The target is a bacterial PIN domain-containing protein.

Target sequence: MNIVLDTSVLVAAMRSQHGASQQLLRQLPSPHFTPALSVALYMEWQSVLTRPEHRPPGISNAQMLGFLRYLASLSRLQDIYYLWRPFLRDPTDDMVLECAVASHSRFIVTHNIKDFRRSQELGVEAVMPSHCLKHLETLP

Starting minibinder sequence: MTDEEVEKKIVESEEIIEALEEIRENRDKLSPEERRRLEREKWEELRKLMGPDVKRYFGRIIGGE

Predicted complex (target, then binder):
């Protein structure tokens, strides 16, 4: 199945080594799911994760960039052909939703479910990382 | 693979990312088909460059090494 990883999942994974966000990312590469990624979403990941407040102690900018580009290399590149913004309150969230709709993703994985509550109108479910992990456990 | 070899790959990947950003910034000067072709070409270059041999950065960041 395809999923879209909101930037909040990456931030949370950096902050907690035992959290669901990190557990989900550790499964990659996976036969059960593929991250879908647009160029715009990648640029958001890079912009946020290289900020000092989100970079773990002892991890350089180069190391963070290497991680993000490795994760991107495991992801499916999704073309965004039409822009139907604004739909959600935050334009950054619209960028995530556009990627998820265009890629036919099962989930938007995010810690900010409230920001995506309208995503269901477009056939995409916004879930916490823990919900996504539990769903993966039900697969054969 | 050494830290130096991985650092070299990260430096090389910067050119790929810059090219992707330029394509985005100049999208009004490109047909949708040409933009898509150029983006896919650069993405494939990224895939080849950042293969499994750089997985250690993933483990270092995620695995708590």
């Amino acid at each position: 199945m395809n999923i879209v990883l909101d930037t909040s999942v990456l931030v949370a994974a950096m902050r907690s080594q035992h959290g669901a966000s990190q557990q989900l990312l550790r499964q990659l590469p996976s036969p059960h799911f593929t991250p879908a990624l647009s160029v715009a979403l990648y640029m958001e990941w890079q912009s946020v994760l290289t900020r000092p407040e989100h970079r773990p102690p002892g991890i350089s900018n180069a190391q963070m960039l290497g991680f993000l580009r490795y994760l991107a290399s495991l992801s499916r590149l999704q073309d965004i052909y039409y822009l139907w913004r604004p739909f959600l309150r935050d334009p950054t969230d619209d960028m995530v939703l556009e990627c998820a709709v265009a890629s036919h993703s099962r989930f938007i994985v995010t810690h900010n479910i409230k920001d995506f509550r309208r995503s269901q109108e477009l056939g995409v479910e916004a879930v916490m990382p823990s919900h996504c992990l539990k769903h993966l456990e039900t697969l054969p | 693979m050494t830290d130096e070899e991985v650092e070299k790959k990260i430096v090389e990947s910067e050119e790929i990312i810059e090219a992707l950003e330029e394509i985005r910034e100049n999208r009004d000067k490109l047909s949708p088909e040409e933009r898509r072709r150029l983006e896919r070409e650069k993405w494939e270059e990224l895939r080849k460059l950042m293969g499994p041999d750089v997985k250690r950065y993933f483990g270092r960041i995620i695995g708590g090494e």

All structures and binding effects described here were predicted by computation, and none was measured.

The first step was I10S/I61W. Binder I10 lay against target A62 and G66 and had a backbone hydrogen bond with R69, while binder I61 touched target M14, I59 and F67. Predicted affinity fell sharply, and the variant could not be placed reliably on the target. Serine may have offered too little nonpolar surface, or tryptophan too much bulk. The starting sequence remained the working design.

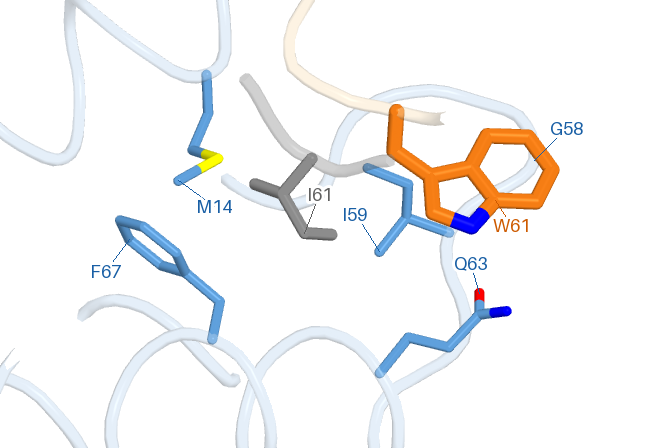
I61W near target M14, G58, I59, Q63 and F67, with the old side chain gray, the new one orange and target residues blue. Here and below, any dashes link polar atoms that lie close in one sampled model; a bond that most other predictions lack is treated as absent in the text.

R27L changed a residue in the binder's first helix that only grazed target L83. The variant scored about level with the working design and was not kept. The leucine found no lasting contact, which suggests that this position contributed little to the interface.

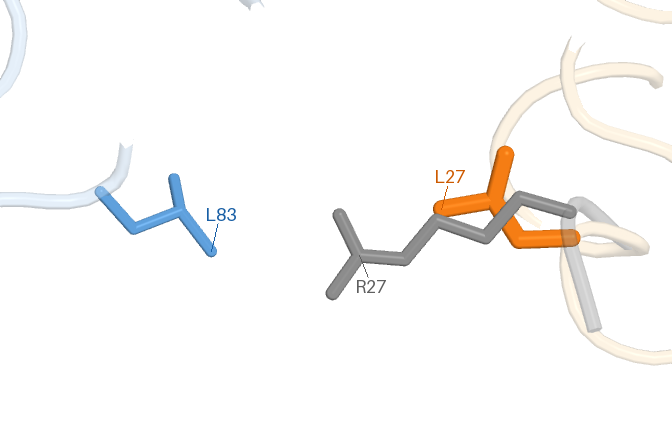
R27L beside target L83.

W43I replaced a tryptophan in the second helix that rested on target L37, A72 and L77. The swap was predicted to impair binding. Isoleucine reached only L77, and binder I17, L20 and R24 lost their respective contacts with target M43, V39 and A40. The broad indole ring probably spanned this patch and helped seat the first helix too, so W43 stayed.

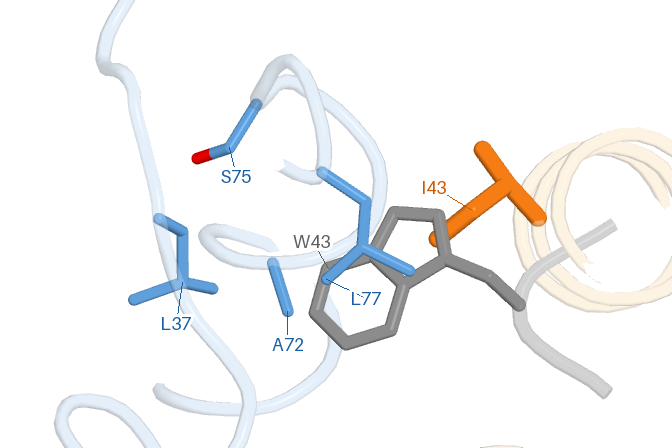
W43I among target L37, A72, S75 and L77.

In E39R/R47Q, binder E39 had sat near the similarly charged target D79, and binder R47 had touched target S73 and hydrogen-bonded to the backbone of S73 and S75. The pair came out far behind in the prediction, with no dependable bound arrangement. Any relief of charge repulsion may have been outweighed by losing the arginine's hydrogen bonds, though neither swap was tested alone.

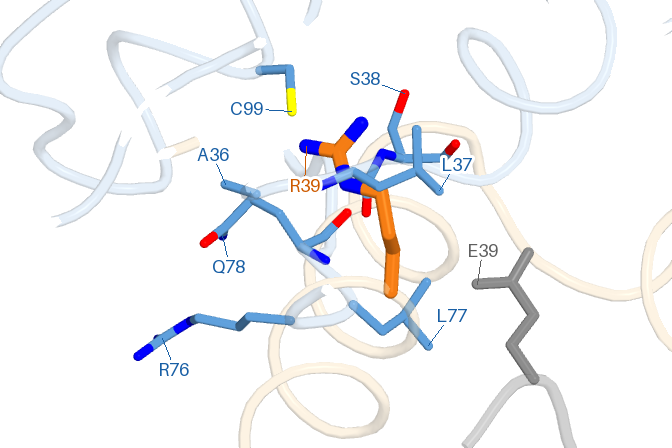
E39R overlaid on the earlier design's pose, with target A36, L37, S38, R76, L77, Q78 and C99.

The next swap, L46D, altered a leucine in marginal contact with target R69 and A72. It was expected to hurt badly, and the model settled on no clear complex. Such light contacts do not explain so large an effect. Aspartate is a poor helix former and costly to bury, so it may have disturbed the binder's own fold.

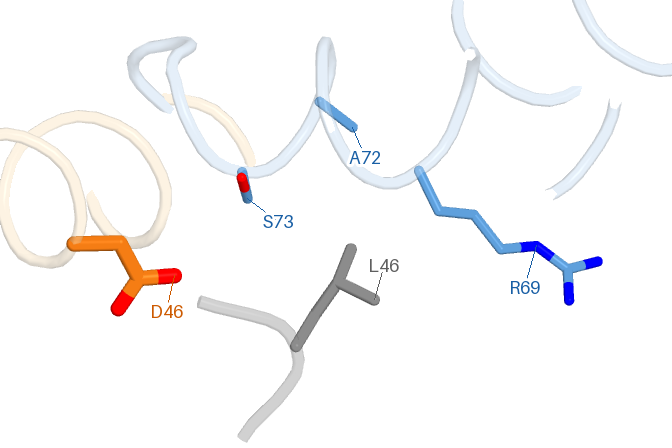
L46D overlaid on the earlier design's pose, with target R69, A72 and S73.

R47Y/V54I changed the arginine bonded to the backbone of target S73 and S75, along with a third-helix valine lying on target Y70. This variant scored below the working design. Binder Y47 still touched target S73 but made neither hydrogen bond, binder I54 stayed on target Y70, and binder I62 lost target L25. The missing bonds are a plausible cause, although the larger residue at 54 may have contributed.

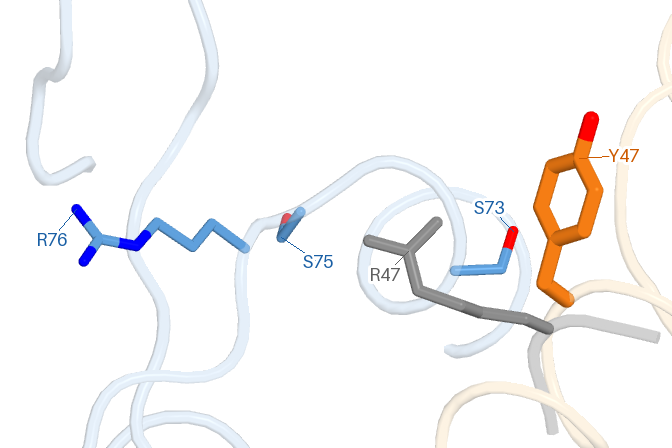
R47Y beside target S73, S75 and R76.

R36K/M50Q paired an arginine that leaned on target D79 with a loop methionine that touched target R69. Predicted affinity fell. Binder K36 formed a salt bridge with target D79 and reached Y81, and binder Q50 hydrogen-bonded to the backbone of target R69. However, binder I10 left target G66, and binder R47 lost its bond to target S75. The new polar contacts perhaps failed to repay those losses and the cost of shedding water.

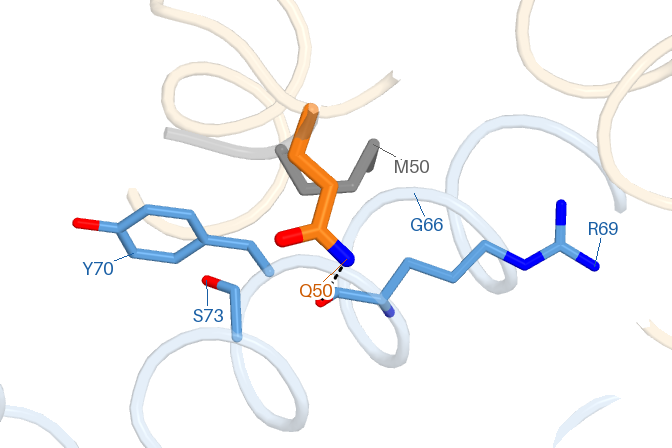
M50Q with target G66, R69, Y70 and S73.

Before R24F/I61Y, binder R24 met target V39 and A40, and binder I61 met target M14, I59 and F67. Predicted binding was essentially unchanged, so the starting sequence was retained. Binder F24 touched only target A40, binder Y61 lay on target I59 and Q63, and binder M50 gained target Y70 as binder I10 lost its backbone bond. Either both sites tolerated a ring or opposing effects cancelled.

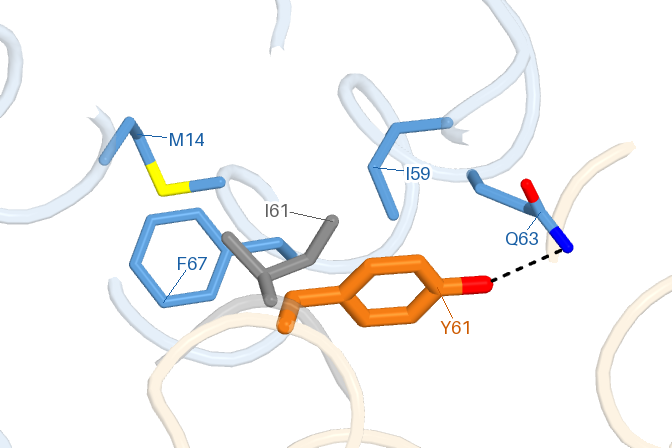
I61Y with target M14, I59, Q63 and F67.

G63F added a side chain at the end of the third helix, where glycine had just brushed target R26. Predicted affinity rose greatly, and this became the working design. Binder F63 nestled against target Q22, L25, R26 and F67, with a backbone hydrogen bond to R26. Nearby, binder I62 took over target M14 and I59 from binder I61, and binder K55 reached target P29. The ring probably filled a largely nonpolar hollow that glycine could not.

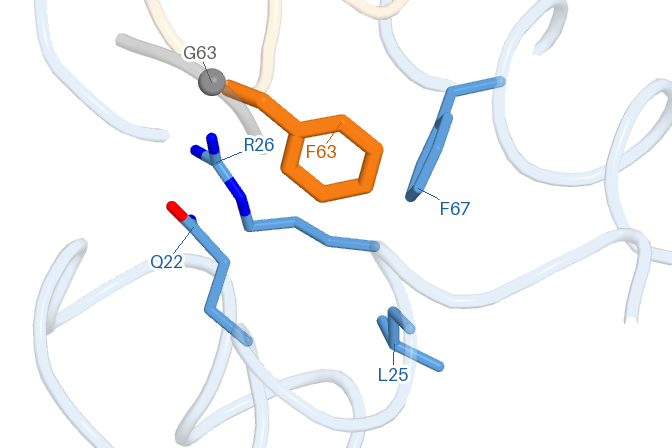
G63F among target Q22, L25, R26 and F67.

F63D then put a carboxylate in place of the ring touching target Q22, L25, R26 and F67. It scored far below the working design. Aspartate made a salt bridge with target R26 but gave up the packing, and binder I62 moved from target M14 and I59 back to Q22. Together with the glycine result, this suggests that the site rewarded nonpolar bulk more than charge pairing.

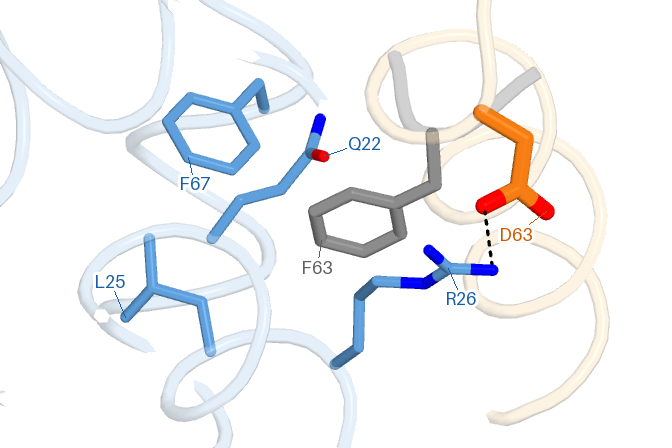
F63D among target Q22, L25, R26 and F67.

S13Q lengthened a first-helix residue that hydrogen-bonded to target R69. The swap was predicted to impair binding severely. Glutamine lay against R69 without that bond, and new contacts elsewhere, including binder D3 with target Q63, did not compensate. The short serine likely held its hydroxyl at a distance that suited the arginine.

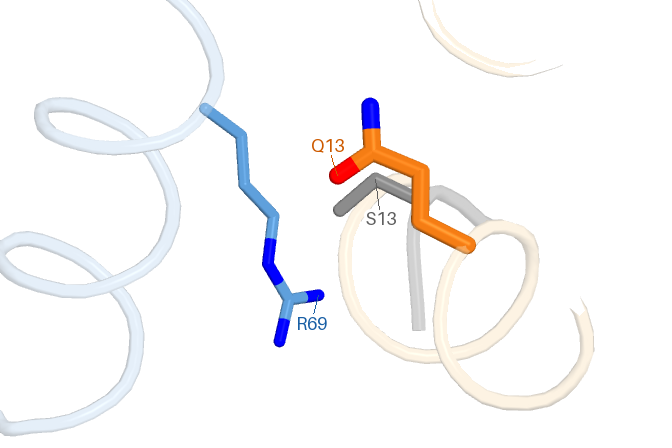
S13Q beside target R69.

E39D/R47S shortened both the binder glutamate near target D79 and the binder arginine that held the backbone of target S73 and S75. Predicted affinity fell steeply, and no trustworthy placement emerged. Every replacement of R47 had now fared poorly, which points to its reach and hydrogen bonding, though each came with another swap.

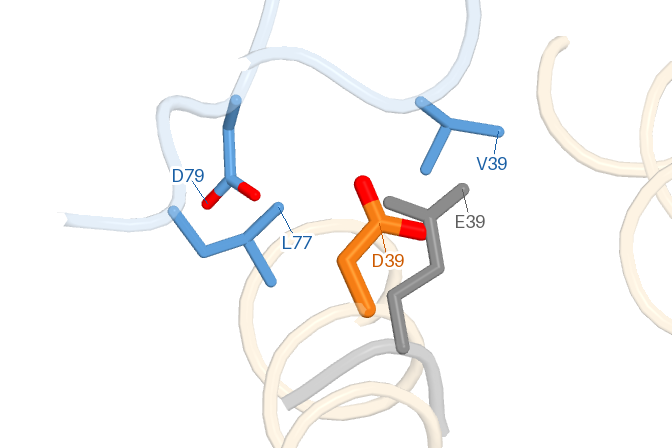
E39D with target V39, L77 and D79.

E14Y/I17Q changed a glutamate salt-bridged to target R69 and an isoleucine resting on target Y42, M43 and R69. The combination was expected to hurt greatly. Binder Y14 scarcely reached target R69, while binder Q17 hydrogen-bonded to target Q46 and R69. Losing the arginine's acidic partner may have cost more than the neutral bonds returned, but the two effects could not be separated.

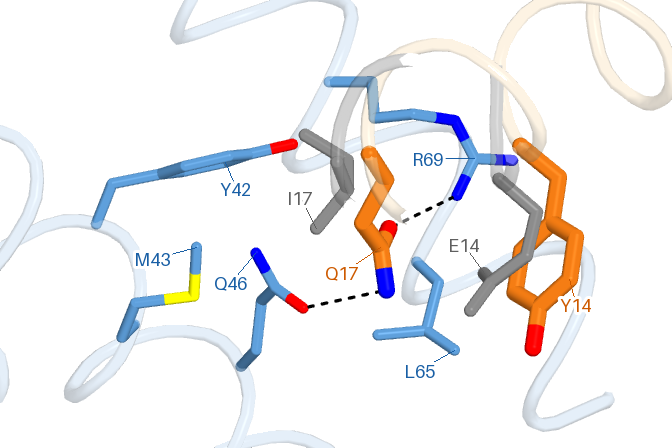
E14Y/I17Q with target Y42, M43, Q46, L65 and R69.

I17Y changed only that isoleucine, with its contacts to target Y42, M43 and R69. It came out far behind in the prediction. Tyrosine kept those partners and added a hydrogen bond to target Q46, so the contacts do not account for the result. The ring may have been too bulky to sit comfortably.

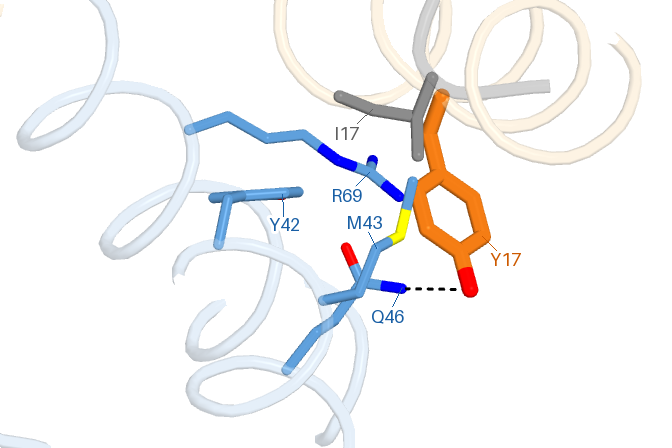
I17Y with target Y42, M43, Q46 and R69.

I17L/I62M exchanged the same isoleucine together with binder I62, which sat on target M14, I59 and F67. The variant scored below the working design. Binder L17 lacked the contact with target M43, binder M62 added target M64, and binder F63 lost its backbone bond to target R26. Even these conservative changes of shape may have unsettled the fit at either site.

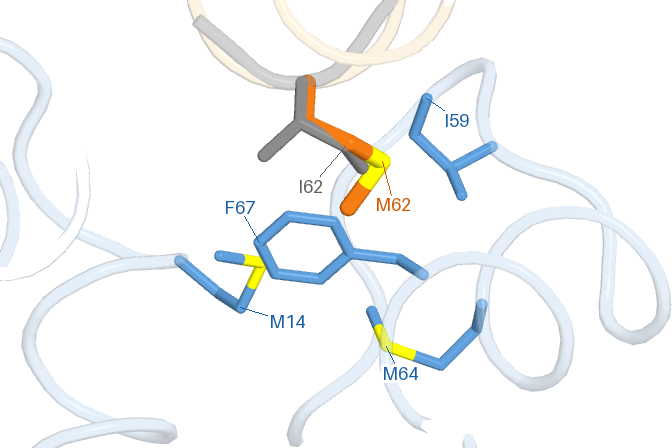
I62M with target M14, I59, M64 and F67.

In I17D/G51H, binder I17 again started against target Y42, M43 and R69, while G51 in the binder's loop had no stable target partner. The pair was predicted to improve binding and was carried forward. Binder D17 formed a salt bridge with target R69 and hydrogen bonds with Y42 and Q46, and binder L20 and W43 also gained contact with target Y42. A compact acid plausibly suited these polar groups better than isoleucine, leucine, glutamine or tyrosine. Binder H51 still had no stable partner, but it could have affected the loop, so the credit belongs to the pair.

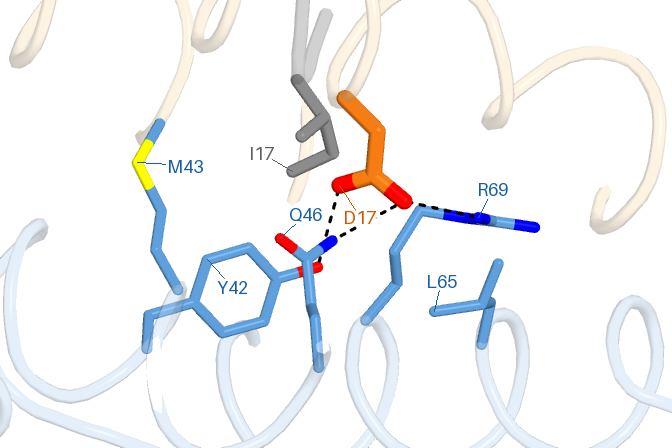
I17D with target Y42, M43, Q46, L65 and R69.

The best design overall was I17D/G51H/G63F, which came out far ahead of the start in the prediction and had a confidently modelled interface.

Final sequence: MTDEEVEKKIVESEEIDEALEEIRENRDKLSPEERRRLEREKWEELRKLMHPDVKRYFGRIIFGE

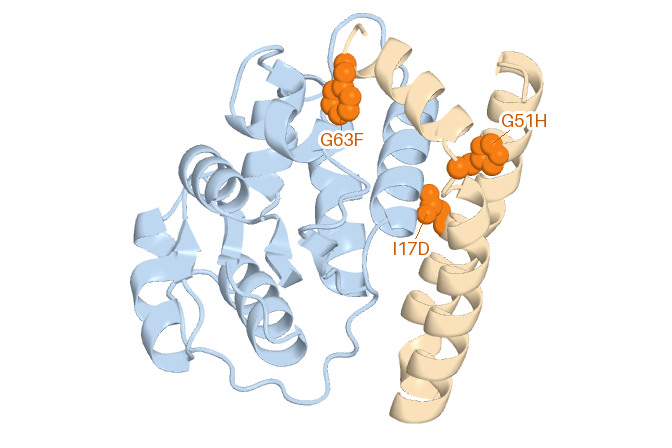
The whole final complex, with the target pale blue, the binder pale orange and the side chains of I17D/G51H/G63F as orange spheres.

The predictions favored a binder with large nonpolar side chains at two sites: F63 against target Q22, L25, R26 and F67, and W43 across target L37, Y42, A72 and L77. Single swaps supported both. Binder F58 and I62 added hydrophobic cover around target F67, though neither was tested alone. Around target R69, the predictions preferred short polar partners, namely binder S13 and, on the evidence of a paired swap, D17. Paired swaps also argued for keeping an acid at binder position 14 and an arginine at 47, the latter to reach the backbone of target S73 and S75.

The binder changes they disfavored were glycine or aspartate at 63, isoleucine at 43, aspartate in place of L46, glutamine at 13 and tyrosine at 17. A new salt bridge or hydrogen bond was not enough by itself to raise predicted affinity, particularly when it displaced the packing of an aromatic ring.